Target, a DUF4286 domain-containing protein from a Bacteroidota bacterium: MIIYNTTINVNDDIVDDFINWIKQKYIPKIIDTRLFIEVNLFEVLVEEEMGGITFSLQHSIRSIDDYNEFNEKYFQKFDKMFYDKFTNNYVTFSSILQKVEL

Starting binder, a nanobody (VHH): DVQLVESGGGSVQAGGSLRLSCAASGRTFIIFRRAWFRQAPGKEREFVVAIFAANGHASYADSVKGRFTISVDNAKDTVYLQMNSLKPEDTAVYYCAALVVDLGTGLPTSYWGLGTQVTVSS

This is the structural model for those sequences.
């Protein structure tokens, strides 16, 4: 199992719109690709965000092959979807994690 | 680690101008935000301005809008705060800050400078 994590910092004044949009638009649409098991949004707990809030948007994916398909076919569509909605009011960094069976 | 060093503080008459600088050094992670905060004696530290390093979009506190301008020189890893039309209420220690994301974990960490004094006389 792969976790595709996106760390997102958003400006304070769009936080409520961001959370609602993730719930109502982003998650339903990315699940419709059928490449994801689930998608969860977490607030990163820090003392100060410097005029914003940091989130972790975690996508559970069955395999690296499904991630590669997302990256080739869908990434630009979802990247554009974020930009069209929030323009310059956010920044992101993404990483990929492999689950280690314990 | 990232080290932040402020400079450009000093004393000025009301209506005057100052330009603060904040140089970042050390091992560079992904910098999400550069920011300025200030703290007057006996008051809590307050937000002044932040800028996203990647796209240059800035957000100002209402009390400084139209008077203060933040800018970034990415080649020098330095942010500037141009402060115009200064008021006695702007008297404070000004701190620069950076929100940095660790490349390995994706987790944010905040770094703070030691501050520079700005004094505005009537």

The site combines target strands, carrying T7, N9, N11, T54 and Y90 to S95, with target loops at V44 to G51 and N88 to N89. Numbering is sequential along each chain, with no antibody scheme, and substitutions always refer to the binder. All structures and effects on binding are computed, and none has been tested experimentally.

## Design 1: F32V+L99E+V101A

Grafting F32V+L99E+V101A onto the starting binder greatly loosens its predicted grip. Originally, F32 in CDR1 covers target N9 and V91 to F93, while L99 and V101 in CDR3 meet target N9 and F93 respectively. The variant cannot be placed reliably, so its contacts are unknown. Shrinking two hydrophobic side chains and charging a third plausibly undermines this patch.

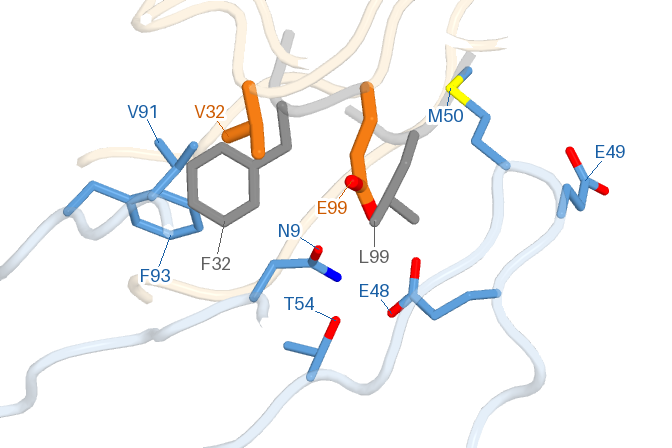
F32V and L99E near target N9, M50, V91 and F93, with old side chains gray, new ones orange and target residues blue. These views use one predicted model apiece and draw its polar contacts as dashes; a bond that most other predictions lack is treated as absent in the text.

## Design 2: F52M+H57N

The predicted effect of F52M+H57N, both in CDR2, is favorable. M52 gives up the phenylalanine's contacts with target N9 and N88, adds V10, and keeps N11 and N89 to V91. Where H57 rests against target N88, N57 hydrogen-bonds to its backbone. A flexible chain and a small amide may fit this polar edge better than two rings. Both substitutions carry forward.

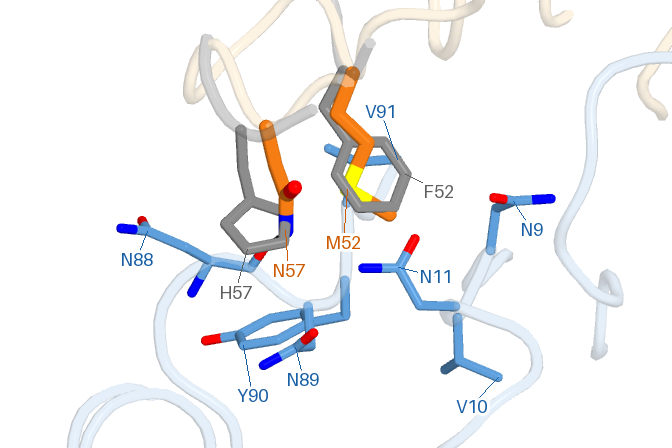
F52M and H57N beside target N9 to N11 and N88 to V91.

## Design 3: N57R+A97W

Next to the best design so far, the N57R+A97W variant is predicted to bind far worse. No dependable binding arrangement emerges. Arginine replaces the amide bonded to target N88, and tryptophan replaces a small CDR3 side chain against target M50. Either could crowd the interface.

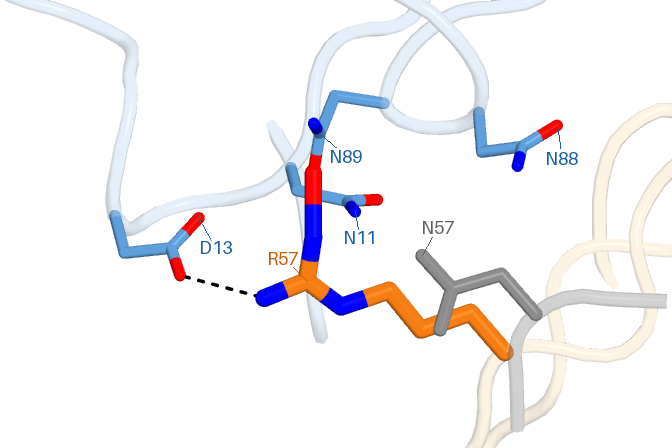
N57R near target N11, D13, N88 and N89.

## Design 4: L103A+P108R

L103A+P108R versus the best design so far: a large predicted advantage to the latter. In CDR3, A103 still reaches target F93. R108 keeps the proline's contact with target T54, trades V44 for V46 and forms a salt bridge with target E48. That charge pair may not repay the loss of a rigid, nonpolar ring, though this design alone cannot separate the substitutions.

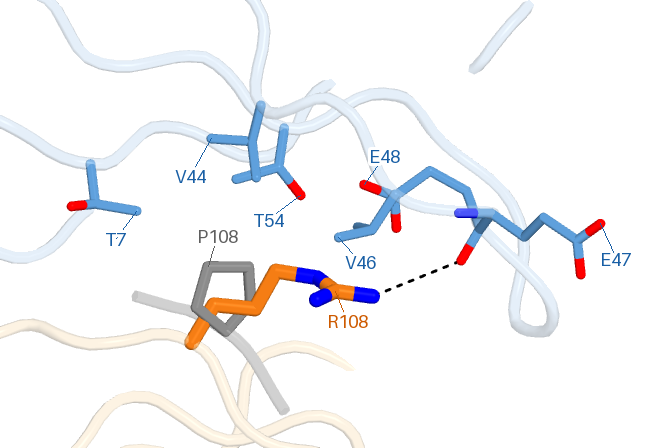
P108R among target V44, V46, E48 and T54.

## Design 5: G106Y

Introduce G106Y and the prediction is a steep decline in binding. The backbone of G106 hydrogen-bonds to target T7, whereas Y106 makes no lasting contact with the target. Glycine probably permits a backbone shape or close approach that tyrosine cannot match.

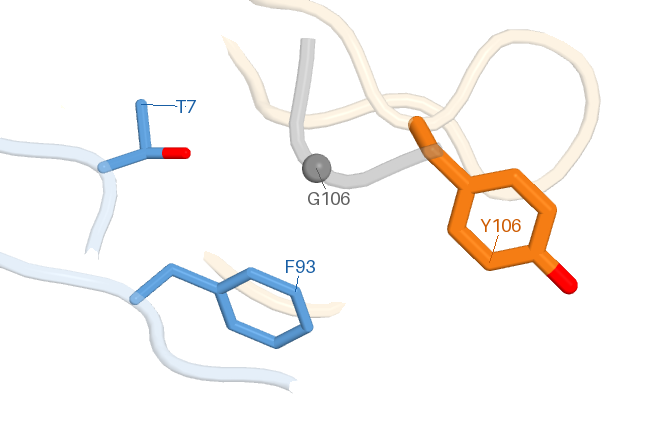
G106Y near target T7 and F93.

## Design 6: D102R+L107M

The predicted outcome of D102R+L107M for target engagement is a loss. Position 102 only grazes target F93 with either charge, and M107 loses the leucine's faint contact with target V44. The binder gains contacts elsewhere, so the interface offers little explanation.

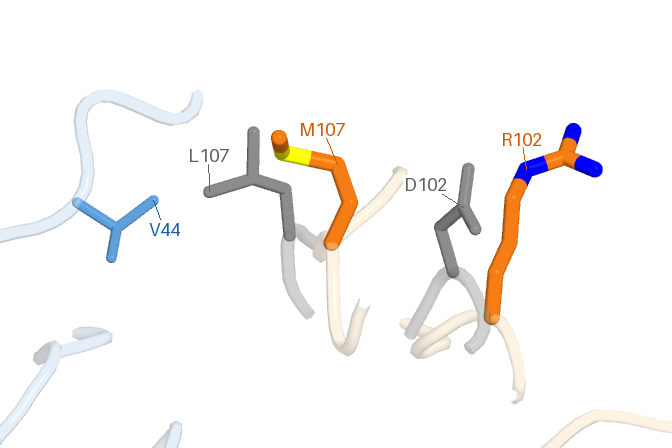
D102R and L107M with target V44.

## Design 7: N55D+L99D

Grafting N55D+L99D onto the best design so far sharply weakens its modeled hold. Beforehand, N55 lies against target N88 and L99 against target M50; afterward, the binder's placement is uncertain. Burying a carboxylate beside methionine, near the acidic target E47 to E49, is likely costly, although N55D may also contribute.

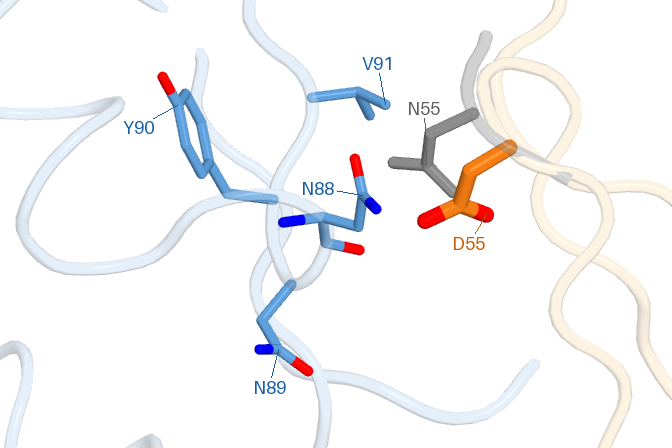
N55D beside target N88 to V91.

## Design 8: F32M

F32M has an unfavorable effect on predicted binding. Methionine keeps the ring's contacts with target T7, N9, V91 and T92 but no longer reaches F93. Binder F37 and R45 also lose target E49. In this background, leaving target F93 less covered may account for the cost.

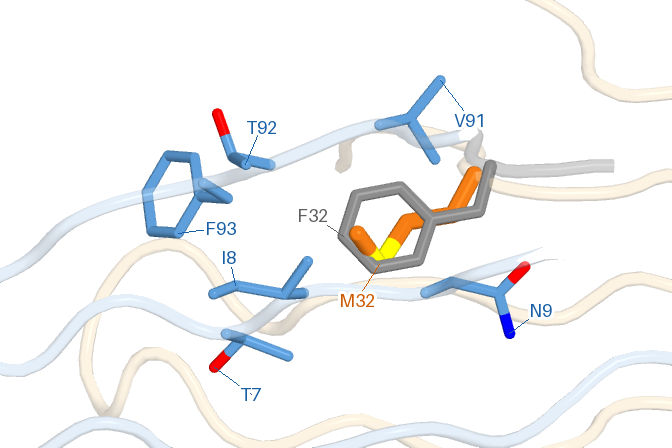
F32M against target T7 to N9 and V91 to F93.

## Design 9: L103A

The L103A variant is expected to bind about as well as the best design so far, and is not kept. Alanine still touches target F93, so the rest of the leucine seems dispensable. This points to P108R as the likely source of the loss in design 4.

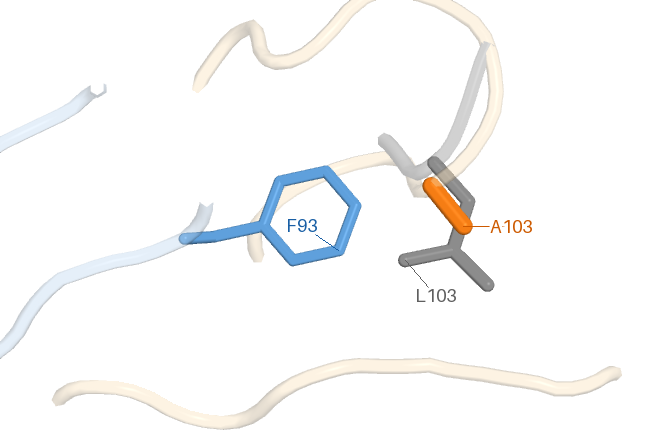
L103A beside target F93.

## Design 10: I30F+F32M+S110V

I30F+F32M+S110V versus the best design so far: predicted advantage to the variant. M32 again misses target F93, but F30 keeps the isoleucine's contact there and adds target V91. In CDR3, S110 only brushes target M50, while V110 nestles against E47, E48 and M50. Framework W112 gains a hydrogen bond to target E47.

Since F32M alone is unfavorable, its companions appear to compensate, perhaps by placing a ring at 30 and more nonpolar surface at 110. All three carry forward.

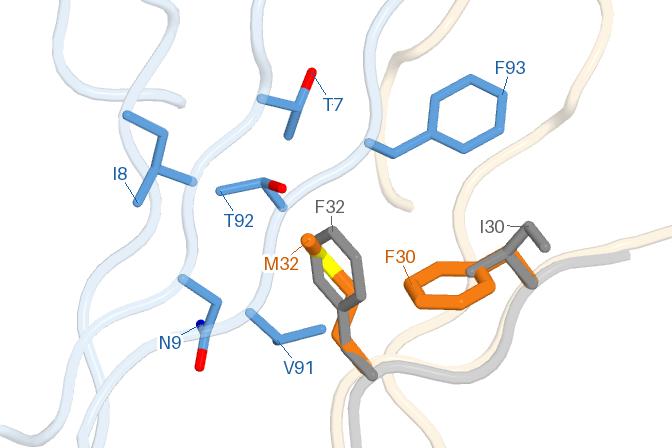
I30F and F32M over target T7 to N9 and V91 to F93.

## Design 11: R33V+A35R+P108I

Introduce R33V+A35R+P108I and predicted binding falls steeply, with no trustworthy model of the complex. Valine cannot reproduce the hydrogen bonds from R33 to target N9, N11 and the M50 backbone. Arginine at 35 puts bulk and charge where alanine meets target M50, and isoleucine replaces the proline against target T7, V44 and T54. Any of these could be responsible.

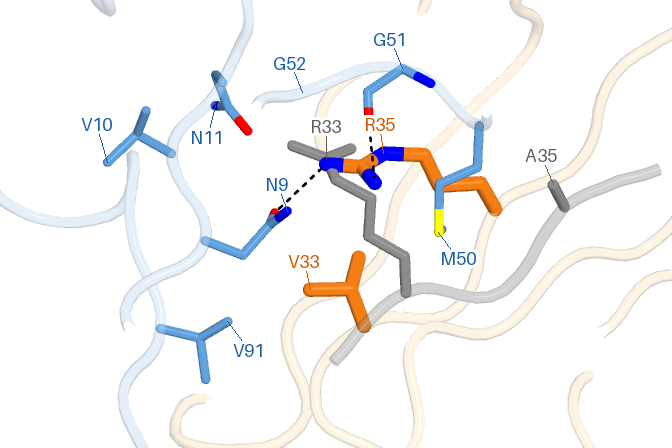
R33V and A35R near target N9, N11, M50 and G51.

## Design 12: A35W+M52Q

For A35W+M52Q, the computed outcome is a large loss of engagement. W35 keeps target M50 and adds a hydrogen bond to the target G51 backbone. Q52 bonds to target N11 but gives up the methionine's contacts with N89 and Y90. Binder R33 and A50 both lose target M50, suggesting that the new hydrogen bonds come at the price of a disturbed fit around it.

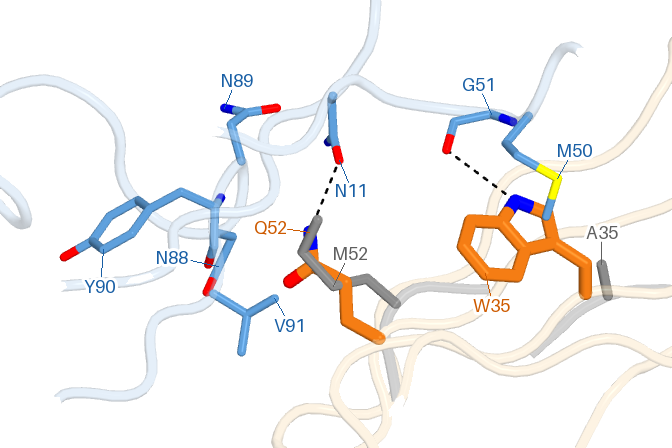
A35W and M52Q with target N11, M50, G51, N89 and Y90.

## Design 13: F30W+N55R+A98P

Grafting on F30W+N55R+A98P greatly loosens the predicted grip. W30 retains target F93 but loses V91. R55 hardly reaches target N88, whose backbone N55 hydrogen-bonds to. Position 98 remains marginal to target M50, but neighboring binder A97 loses that contact, perhaps because proline reshapes the base of CDR3. The individual costs cannot be separated.

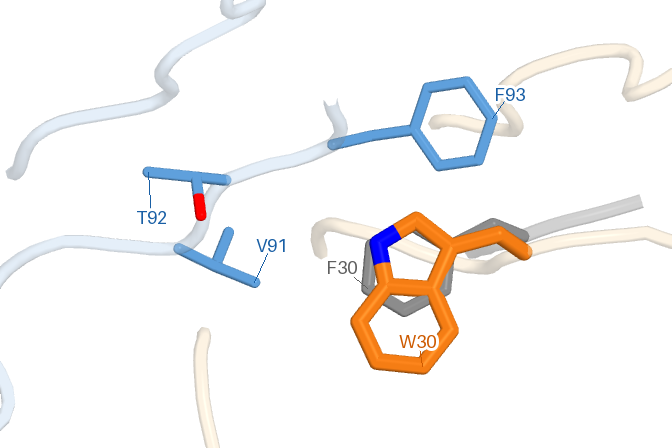
F30W beside target V91 to F93.

## Design 14: L99F

The predicted effect of L99F is strongly unfavorable. Leucine touches target V46 and M50, while phenylalanine touches M50 and T54. Binder V110 and W112 both lose target E47. Hydrophobicity alone is evidently insufficient here, and the larger ring may displace the target loop.

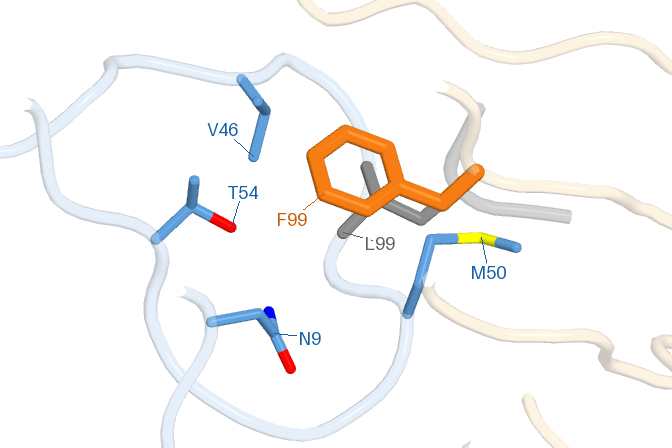
L99F among target V46, M50 and T54.

## Design 15: A50Y+L99I+L103R

Next to the best design so far, A50Y+L99I+L103R is predicted to bind worse. In CDR2, Y50 meets target G51 instead of the M50 that alanine touches. I99 keeps target M50 but loses V46, and R103 still lies against target F93. Binder R33 and W112 lose hydrogen bonds to target M50 and E47, again suggesting a poorer fit to that loop.

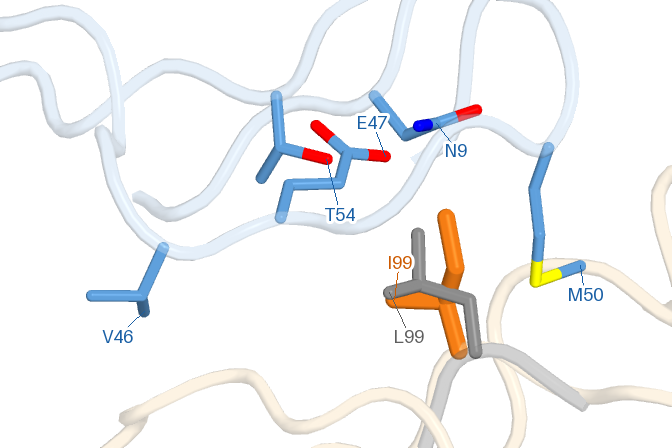
L99I near target V46, E47, M50 and T54.

## Design 16: I31S

I31S versus the best design so far: the variant has the predicted advantage. Neither side chain at this CDR1 position makes sustained target contact, so the gain is probably indirect. Serine may let the loop settle differently. M32 adds target I8, and R33 and N55 gain hydrogen bonds to the target V10 and Y90 backbones respectively, although N57 loses its bond to target N88. I31S carries forward.

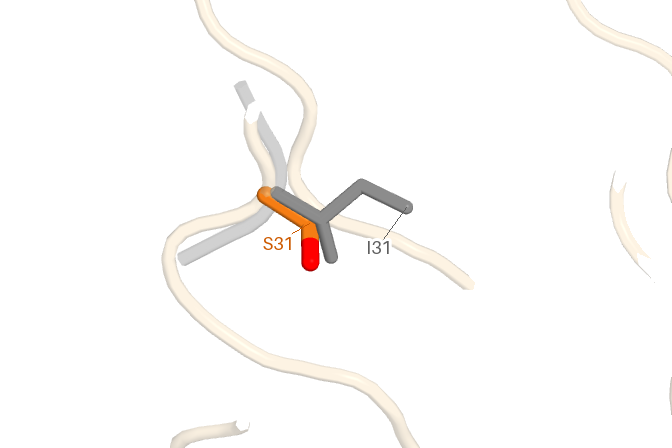
I31S, with no target residue close enough to be drawn.

## Design 17: M32F+N57G+V110A

Introduce M32F+N57G+V110A and a large drop in binding is predicted. F32 regains target F93 but loses I8. G57 lacks the amide that now hydrogen-bonds to target N11, and A110 loses target E47 and E48 and scarcely reaches M50. Because phenylalanine is preferred at 32 in design 8, the two truncations are plausible causes, though the background differs.

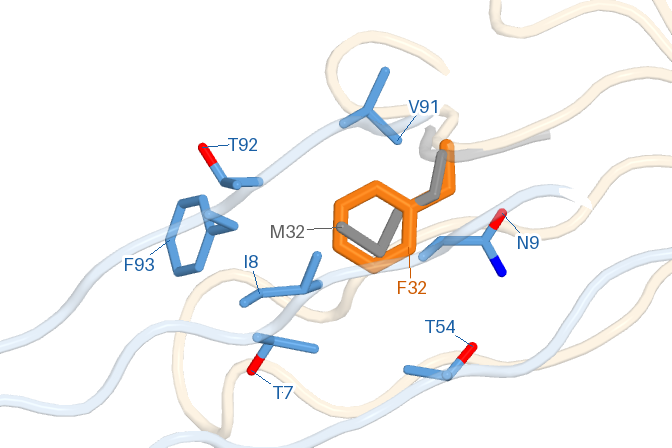
M32F against target T7 to N9 and V91 to F93.

## Design 18: T105V

The modeled outcome of T105V is a large loss of engagement. Swapping a hydroxyl for a methyl preserves this CDR3 residue's backbone hydrogen bond to target S95, so the local contact does not explain the result. Farther away, R33 loses its bond to target V10, and V110 and W112 lose target E47. The hydroxyl may help shape CDR3.

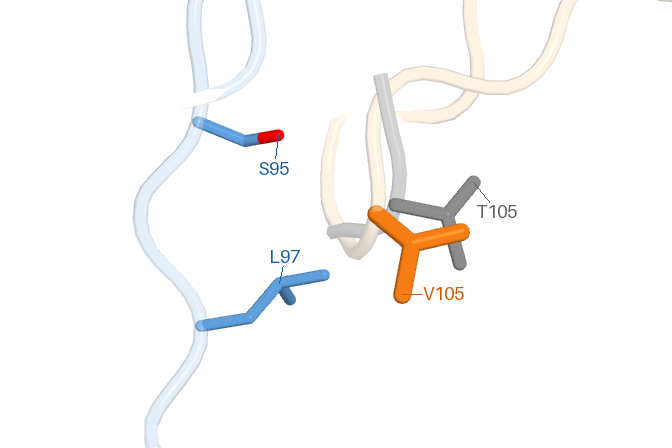
T105V near target S95 and L97.

## The best design

Design 16 is the best overall, carrying I30F+I31S+F32M+F52M+H57N+S110V. It is predicted to bind far better than the starting binder, and its interface is modeled with confidence.

Final sequence: DVQLVESGGGSVQAGGSLRLSCAASGRTFFSMRRAWFRQAPGKEREFVVAIMAANGNASYADSVKGRFTISVDNAKDTVYLQMNSLKPEDTAVYYCAALVVDLGTGLPTVYWGLGTQVTVSS

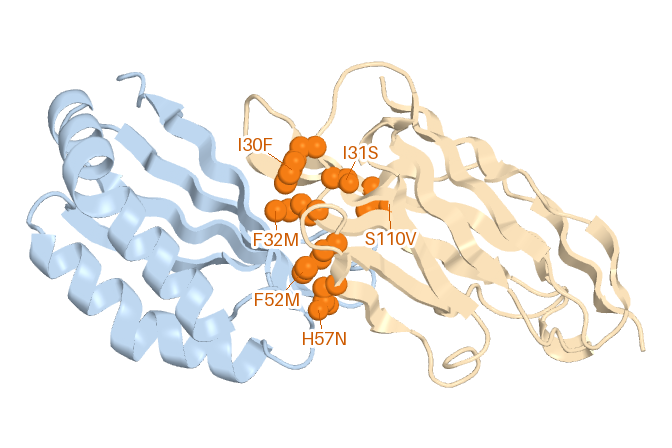
The final complex, with the target pale blue, the binder pale orange and side chains that differ from the start as orange spheres.

## What the target wants

The predictions favor a close, largely nonpolar fit around target M50: alanines at binder 35, 50 and 97, framework F37 and F47, leucine at 99 and valine at 110. Target V91 and F93 suit hydrophobic cover from binder F30, M32 and V101, with methionine at 32 favored only alongside F30 and V110. Binder M52 covers target N89 to V91, while alanine suffices at 103.

Hydrogen bonds complete the modeled interface. Binder R33 engages target N9 to N11, N55 the target N88 and Y90 backbones, and N57 target N11. In CDR3, the predictions favor threonine at 105 and glycine at 106, whose backbones pair with target S95 and T7, and proline at 108. Serine is preferred over isoleucine at 31, away from the target.

The models argue against an aromatic at 99 or 106, valine at 105 and arginine at 108. Acids at 99 and bulky residues at 35, 50 or 97 also look risky, though they appear only in combinations. A new salt bridge or hydrogen bond does not ensure better predicted binding if the surrounding fit suffers.